The starting design is an 86-residue minibinder, with several strands and a helix, for which modelling finds no reliable way of sitting on its target, a bacterial natural product. Every structure and every effect on binding described here comes from computation, not from experiment.

Target sequence: MKNFDIPLSIKSQKEFCDKTNSPHFAPLDGKCYACKSQIYEEKKQGSFFTGVSVDKASTQLITGCPHCYRSYCD

Starting binder sequence: PLLVAEKAPNRVRLVDPDRGITVWANRDPEDDVLNVAIKRVDGSRTRYGSLIVVKDGDEVRILRQRARSFTEDEIREIARAVASLQ

In silico complex, binder last:
């Protein structure tokens, strides 16, 4: 079961990037500058759900929007 | 050449200091693809790129490529390097 928590995911991605010496590609407040959606919230996309869970924010480098697929690395 | 700077079960970081290239690759366990971010520092300019890579048996396939500042040979080299470490 995925857990979604905006403040915790914002903190987790910052800590992940610091720990792994990675650029913080994702918007700092989680708001996608392309589609304006919050990437750390779960969103229903027809028959499936999108969003960056707390676990994903703490363990993976987030390089694009899960909702609109805009890359933050170009 | 691309050298391994850091390696963990689902992520790697590669560096090529001679070309000013840094590569971050993450394997998403949910869909088993590699999400790759690439940085090149060229004097005072910094350029980024991204790839989505999948390993299909012995083949390495690039499902998505946004890397205008990189040559096709560089893209292929990077994709093979990150896939070989998985």
């Amino acid at each position: 079961m995925k857990n979604f928590d905006i403040p915790l995911s914002i903190k987790s991605q910052k800590e992940f990037c610091d720990k792994t010496n990675s650029p913080h590609f994702a918007p700092l407040d989680g708001k996608c500058y392309a589609c304006k959606s919050q990437i750390y919230e779960e969103k229903k996309q027809g028959s499936f759900f999108t969003g960056v869970s707390v676990d994903k924010a703490s363990t993976q480098l987030i390089t694009g929007c899960p909702h609109c697929y805009r890359s933050y690395c170009d | 050449p691309l050298l391994v700077a850091e390696k963990a079960p689902n992520r790697v970081r590669l560096v090529d200091p001679d070309r000013g290239i840094t590569v971050w690759a993450n394997r998403d366990p949910e869909d088993d693809v590699l999400n790759v971010a690439i940085k090149r520092v060229d004097g005072s300019r910094t350029r980024y790129g991204s790839l989505i890579v999948v390993k299909d048996g012995d083949e390495v396939r690039i499902l998505r490529q946004r890397a205008r500042s990189f040559t096709e040979d560089e893209i292929r080299e990077i994709a093979r390097a990150v896939a070989s470490l998985q």

Each variant is made from the best design so far, the incumbent, and compared with it. Substitutions are always in the binder.

What does Arg11Trp + Ser50Asp + Gln86Leu do? These positions lie in strand 2, strand 5 and the tail, and have no known partners while the binder lacks a settled position.

Prediction: The combination is computed to be strongly favorable and becomes the incumbent. Trp11 rests against target Thr20, while Asp50 hydrogen-bonds to target Ser71 and lies against Cys73. Leu86 has no lasting partner. A broad ring and a short hydrogen-bond acceptor plausibly anchor separate patches, though their contributions cannot be separated.

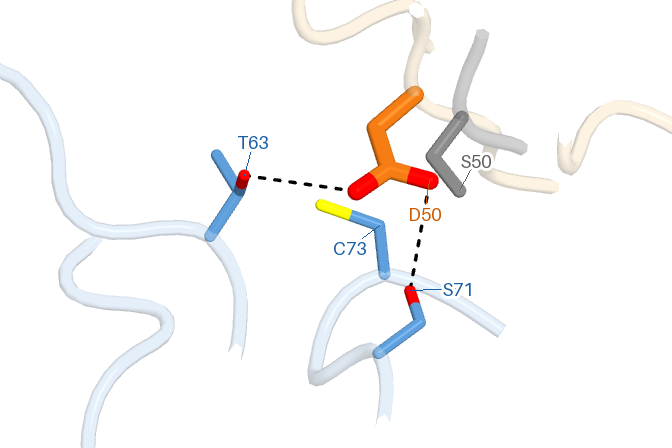
Ser50Asp near target Thr63, Ser71 and Cys73, with the old side chain gray, the new one orange and target residues blue. These views use one predicted model apiece and draw its polar contacts as dashes; some don't hold up in repeat predictions, and the text doesn't count them.

How does Glu30Asp fare? Binder Glu30, in a loop, forms a salt bridge with target Lys2.

Prediction: Predicted affinity is much lower. Asp30 keeps the salt bridge, but binder Asn26 loses its hydrogen bond to the backbone of target Leu61. Since the charge is unchanged, the shorter acid may be pulling the loop out of position.

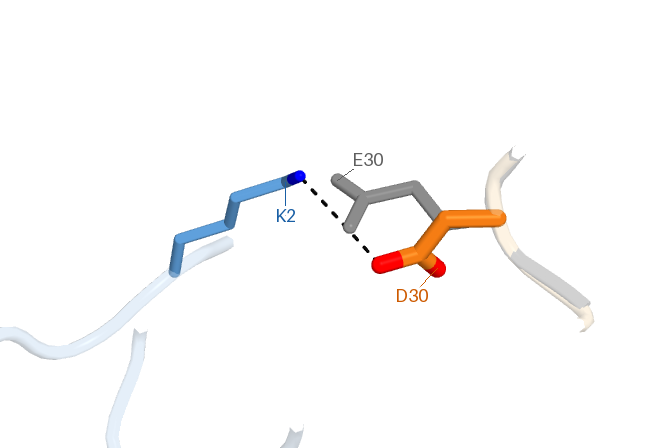
Glu30Asp beside target Lys2.

What follows from Arg13His + Tyr48Ile + Gly49Trp? Arg13, in strand 2, hydrogen-bonds to the backbone of target Thr20 and touches Asn21. In strand 5, Tyr48 lies against target Phe25 and Cys73, and Gly49 makes a backbone-to-backbone hydrogen bond with Cys73.

Prediction: The set is computed to be very unfavorable, and the binder can no longer be placed with confidence. Shorter reach at 13, a lost ring at 48 or crowding at 49 could each be responsible.

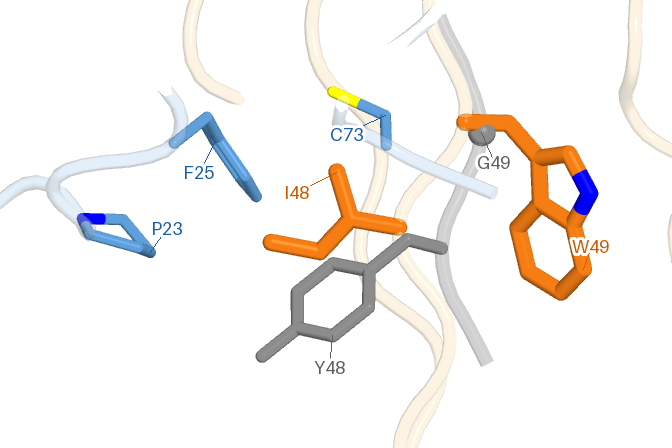
Tyr48Ile and Gly49Trp laid onto the earlier design's pose, near target Pro23, Phe25 and Cys73.

What about Asp28Asn? This loop aspartate forms a salt bridge with target Lys56, and both touches and hydrogen-bonds to Gln60.

Prediction: Predicted affinity is far lower, with no dependable binding position. Asparagine has nearly the same shape and can still hydrogen-bond, so the missing negative charge is the likely cause.

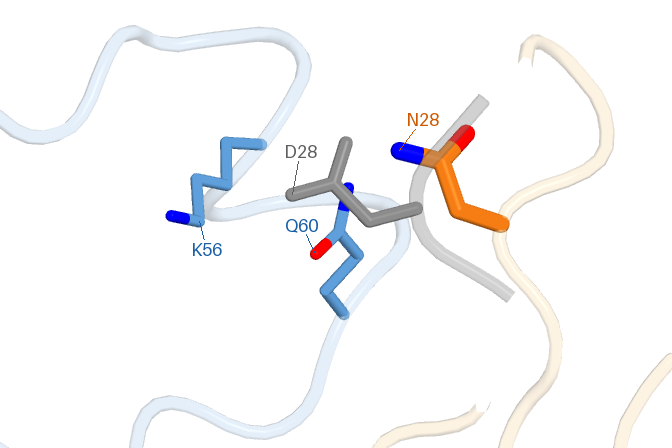
Asp28Asn beside target Lys56 and Gln60.

And Asp28Leu, which puts a hydrocarbon in place of the same partner of target Lys56 and Gln60?

Prediction: This is also computed to be strongly unfavorable, leaving the docking uncertain. Leucine offers neither charge nor side-chain hydrogen bonds. Both replacements suggest that this polar patch needs an acid.

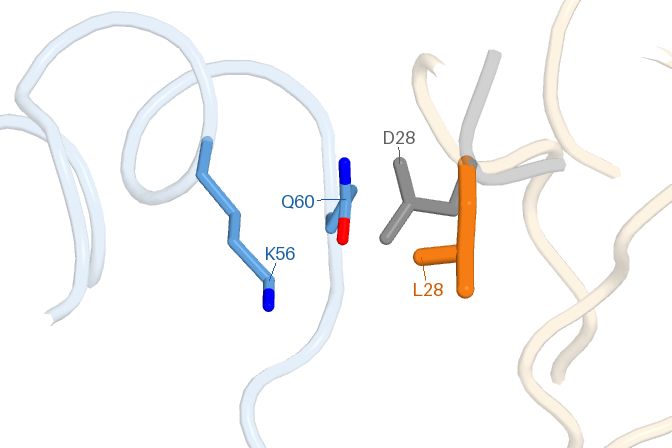
Asp28Leu with target Lys56 and Gln60.

What is the effect of Tyr48Met alone? The tyrosine ring sits against target Phe25 and Cys73.

Prediction: Predicted affinity is much lower, and no reliable complex emerges. Methionine is hydrophobic but flexible, so the patch probably prefers a flat, rigid ring. That would also fit the earlier variant containing Ile48.

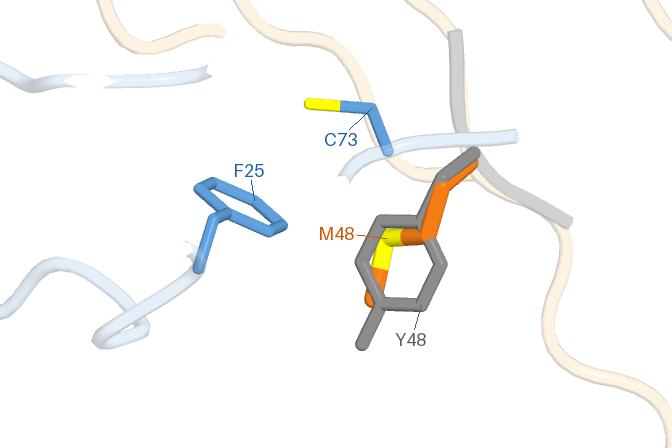
Tyr48Met near target Phe25 and Cys73.

How does Arg66His compare? Arg66, in strand 6, hydrogen-bonds to the backbone of target Tyr69 and touches Ser71.

Prediction: The substitution is computed to be favorable and is carried forward. His66 gives up that hydrogen bond but nestles against target Ser71 and Asp74, and binder Asp50 gains contact with target Thr63. A compact ring may let this edge settle more closely than a long, mobile arginine does.

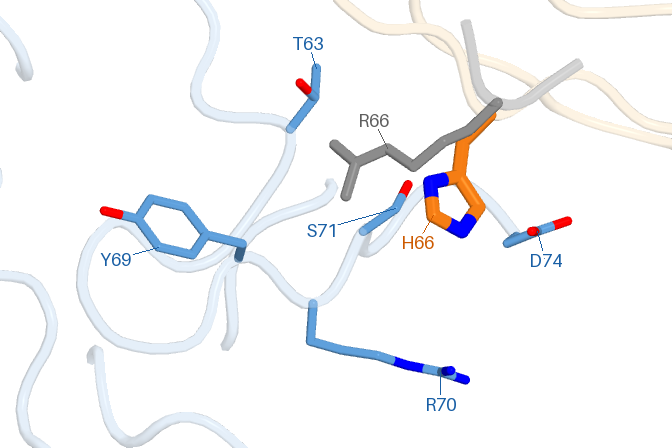
Arg66His among target Thr63, Tyr69, Arg70, Ser71 and Asp74.

What happens with Asn26Leu + Glu30Asp? Asn26, in strand 3, touches target Gln60 and hydrogen-bonds to the Leu61 backbone, while Glu30 pairs with target Lys2.

Prediction: Much lower affinity is predicted, and the binder's placement becomes uncertain. Asp30 was already costly alone, so this says little about leucine at 26, except that it does not rescue the pair.

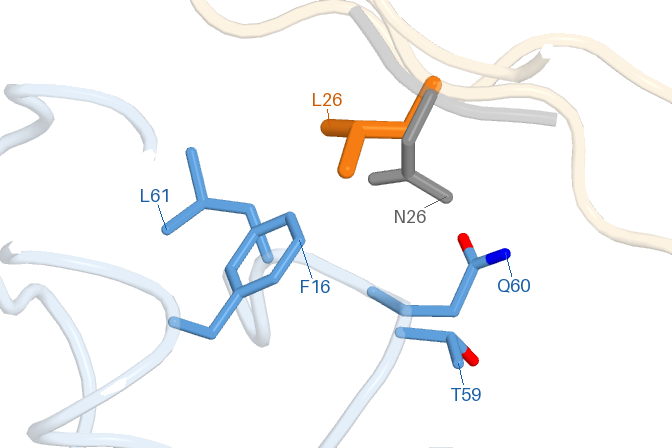
Asn26Leu near target Phe16, Thr59, Gln60 and Leu61.

What does Lys39Gln do? Lys39 belongs to strand 4 and has no persistent contact with the target.

Prediction: The substitution is computed to be about neutral, and the incumbent stays. Gln39 is equally unengaged, although binder Asn26 gains a hydrogen bond to target Gln60. The charge at 39 seems to matter little.

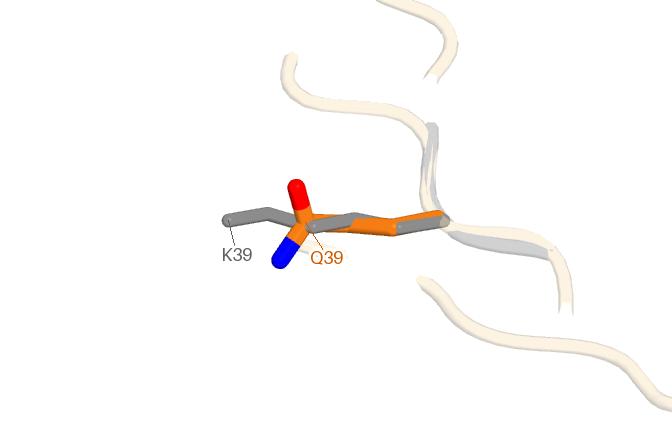
Lys39Gln, with no target residue close enough to be drawn.

How does Glu30Asp + His66Gln fare? Glu30 bridges to target Lys2, and His66 leans on target Ser71 and Asp74.

Prediction: The pair is computed to be very unfavorable and yields no trustworthy arrangement. Losing the histidine ring may contribute, but Asp30 could explain the result by itself.

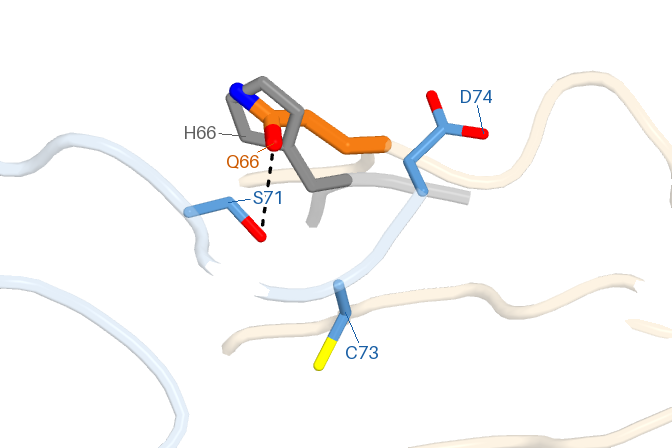
His66Gln beside target Ser71, Cys73 and Asp74.

What comes of Asp50Glu + Arg68Lys? Asp50 now hydrogen-bonds to target Thr63 and Ser71 and lies against Thr63 and Cys73. Arg68, in a loop, only grazes target Asp74.

Prediction: Predicted affinity is far lower. Glu50 keeps the same partners, while Lys68 has none. Binder Arg64 gains contact with target Tyr69, but binder Asn35 loses its hydrogen bond to target Gln60. The longer acid may displace the binder to keep its bonds, though Lys68 could share the cost.

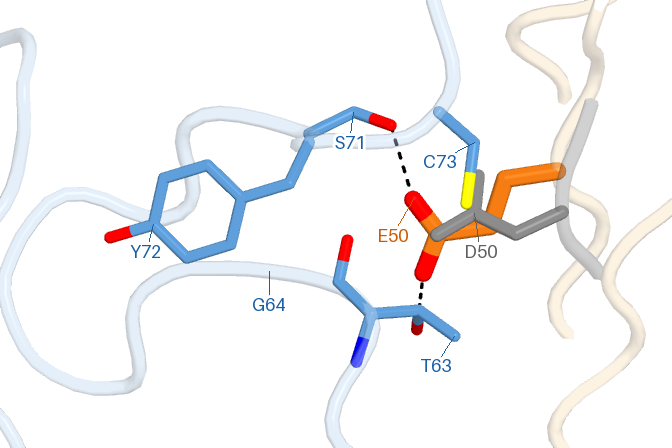
Asp50Glu among target Thr63, Gly64, Ser71, Tyr72 and Cys73.

What about Ile38Met? This strand 4 isoleucine makes no lasting contact with the target.

Prediction: Predicted affinity is higher, and the variant becomes the incumbent. Met38 does not engage the target either, so the contacts leave the gain unexplained. An adjustment within the binder's own fold is one possibility.

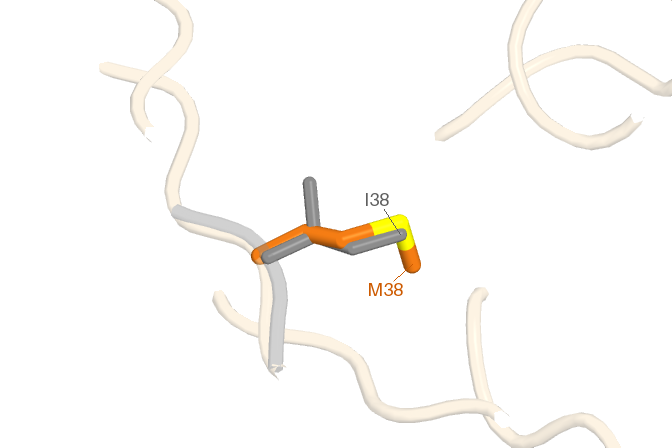
Ile38Met, with no target residue near enough to show.

What is the effect of Asn26Ala + Glu72Gln? Asn26 touches target Gln60 and bonds to the Leu61 backbone, whereas Glu72, in the binder's helix, has no steady partner.

Prediction: The pair is computed to be favorable, and both are kept. Ala26 still touches Gln60 without the Leu61 bond, and Gln72 stays unengaged. Binder Trp11 gains target Phe16, and binder Trp24 now rests on target Thr20 and hydrogen-bonds to its backbone. Binder Asp28 loses some contact with Gln60. A smaller residue at 26 may let the tryptophans approach, but neither substitution is tested alone.

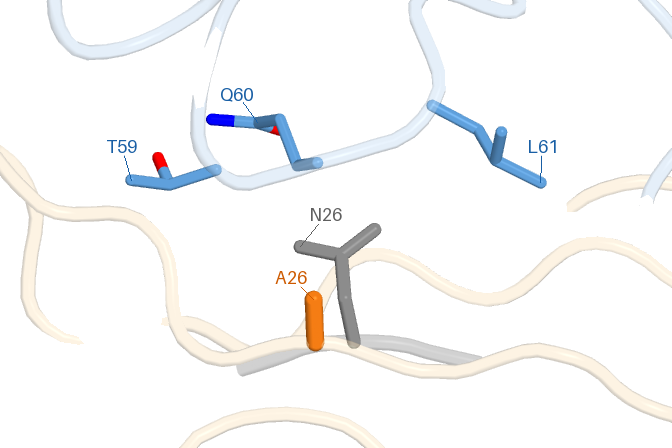
Asn26Ala near target Thr59, Gln60 and Leu61.

How does Arg13Pro compare? Arg13 reaches from strand 2 to hydrogen-bond with the backbone of target Thr20.

Prediction: It gives much lower predicted affinity. Pro13 has no stable partner, and binder Trp24 loses its contact with Thr20 and its bonds to the target backbone at Thr20 and Asn21. Proline cannot donate a hydrogen bond and fits poorly in strands, so it probably disturbs the neighboring strand too.

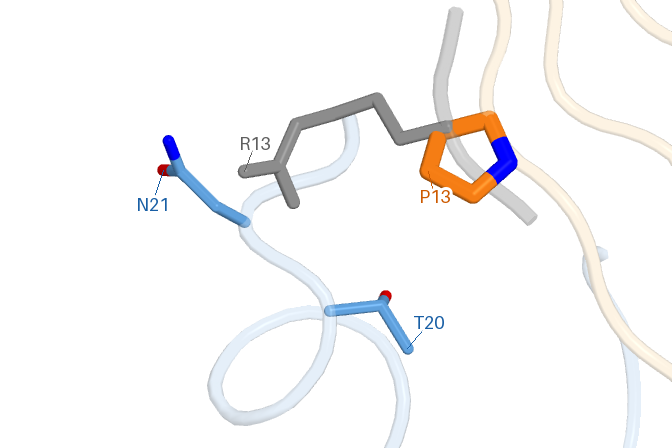
Arg13Pro beside target Thr20 and Asn21.

What does Arg64Leu do? Binder Arg64, in strand 6, hydrogen-bonds to the backbone of target Tyr69.

Prediction: This is computed to be strongly unfavorable. Leu64 finds no lasting contact. Binder Arg27 and Asp28 gain contacts with target Gln60, but Trp11 leaves target Phe16 and Trp24 leaves Thr20. Without a long hydrogen-bond donor holding this edge, the whole binder may shift.

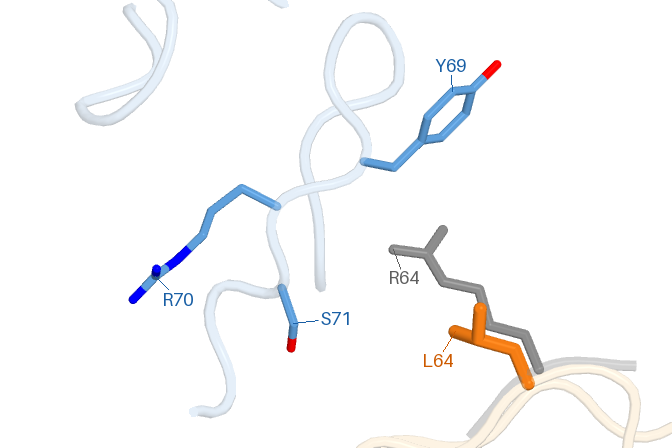
Arg64Leu near target Tyr69, Arg70 and Ser71.

What happens with Asp28Asn + Ala37Gly + Arg64Gly? Asp28 bonds to target Lys56 and Gln60, Ala37 in strand 4 touches target Phe25, and Arg64 bonds to the target's Tyr69 backbone.

Prediction: Predicted affinity is far lower, and the model cannot settle on a placement. Replacing either Asp28 or Arg64 was already costly, so the effect of removing the methyl group at 37 remains unknown.

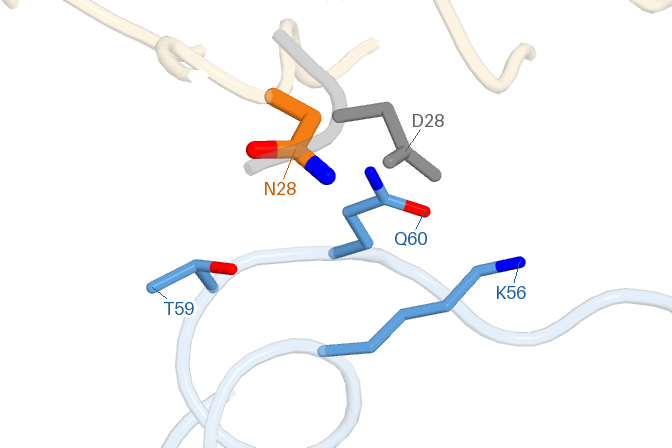
Asp28Asn with target Lys56, Thr59 and Gln60.

What follows from Glu6Pro? Glu6, in strand 1, just brushes target Lys19.

Prediction: The substitution is computed to be very unfavorable. Pro6 has no regular partner, and binder Arg13 loses its bond to the backbone of target Thr20. With so little direct contact at stake, distortion of the sheet by proline is the likelier explanation.

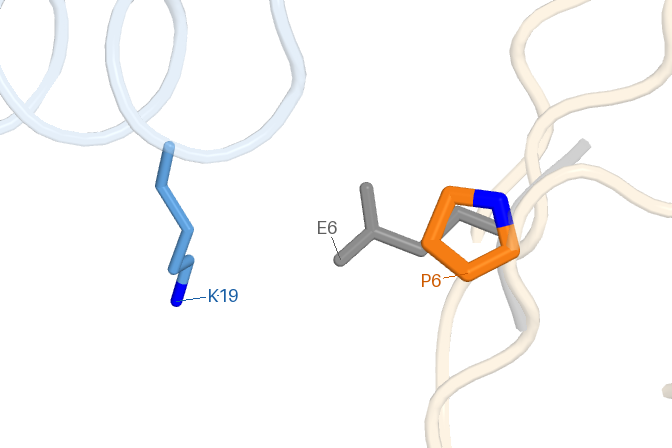
Glu6Pro near target Lys19.

How does Glu30Ala fare? In the incumbent, Glu30 bridges to target Lys2, hydrogen-bonds to Ser53 and touches Lys56, but also sits near the like-charged Asp55.

Prediction: Predicted affinity is essentially unchanged, so Glu30 stays. Ala30 makes no steady contact. Binder Trp11 gains target Lys19, while contacts with target Gln60 rearrange and binder Pro29 leaves Asp55. Relief from repulsion may offset the lost attractions. The earlier cost of Asp30 therefore seems specific to aspartate, rather than a need for glutamate.

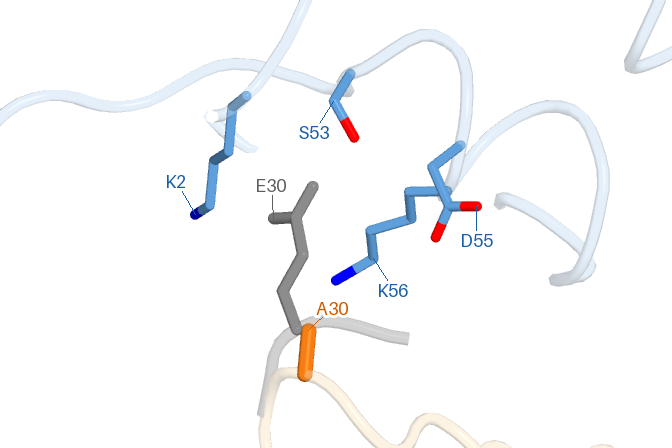
Glu30Ala among target Lys2, Ser53, Asp55 and Lys56.

What comes of Asp28Leu + Glu30Gln + Asp50Asn? Asp28 engages target Lys56 and Gln60, Glu30 engages Lys2, Ser53 and Lys56, and Asp50 engages Thr63, Ser71 and Cys73.

Prediction: Neutralizing these acids together is computed to be strongly unfavorable, with no convincing docked structure. Leu28 was enough to do this earlier, so the result cannot show whether position 50 needs its charge.

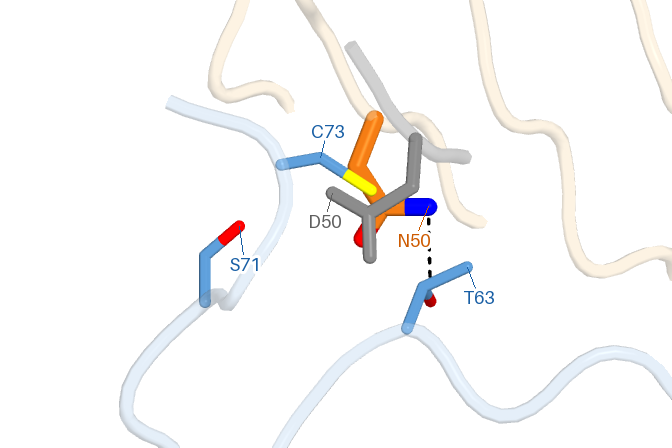
Asp50Asn beside target Thr63, Ser71 and Cys73.

The best design overall carries Arg11Trp + Asn26Ala + Ile38Met + Ser50Asp + Arg66His + Glu72Gln + Gln86Leu. Its interface is modelled with confidence, and its predicted affinity is far higher than that of the starting design.

Final binder sequence: PLLVAEKAPNWVRLVDPDRGITVWAARDPEDDVLNVAMKRVDGSRTRYGDLIVVKDGDEVRILRQHARSFTQDEIREIARAVASLL

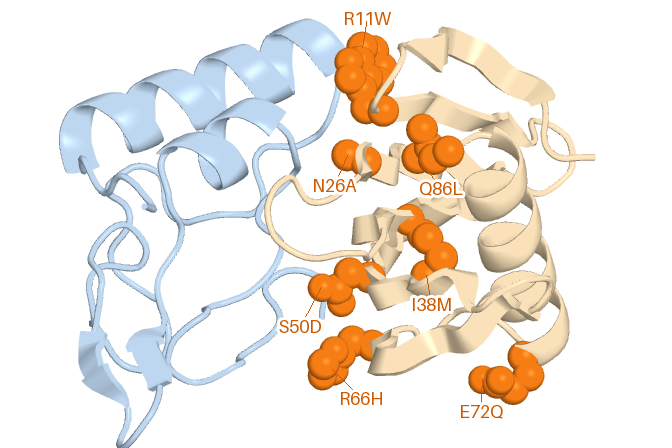
The whole final complex, with the target pale blue, the binder pale orange and side chains that differ from the start as orange spheres.

For this target, the predictions favor aromatic surfaces combined with well-placed polar anchors. The clearest preferences are for an acid at binder position 28 facing target Lys56 and Gln60, a ring at 48 against target Phe25 and Cys73, and a long hydrogen-bond donor at 64 reaching the target's Tyr69 backbone. Beside target Ser71, compact His66 is preferred to arginine, and short Asp50 appears suited to Thr63 and Ser71, although it is never changed alone.

Along the target's Phe16 to Pro23 stretch, the modelled interface relies on the broad rings of binder Trp11 and Trp24, with Arg13 bonding to the target backbone. Binder Pro29, Asp31 and Asn35 add contacts around target Lys56 and Gln60, and Ala37 meets Phe25, but none is tested individually. A small residue at 26 appears welcome, and methionine at 38 is favored for reasons the contacts do not reveal.

The predictions argue against proline at strand positions 6 and 13, a neutral residue at 28, a nonaromatic one at 48 and leucine at 64. They also disfavor aspartate at 30, even though alanine is tolerated there, so keeping a charge is no guarantee of keeping the fit.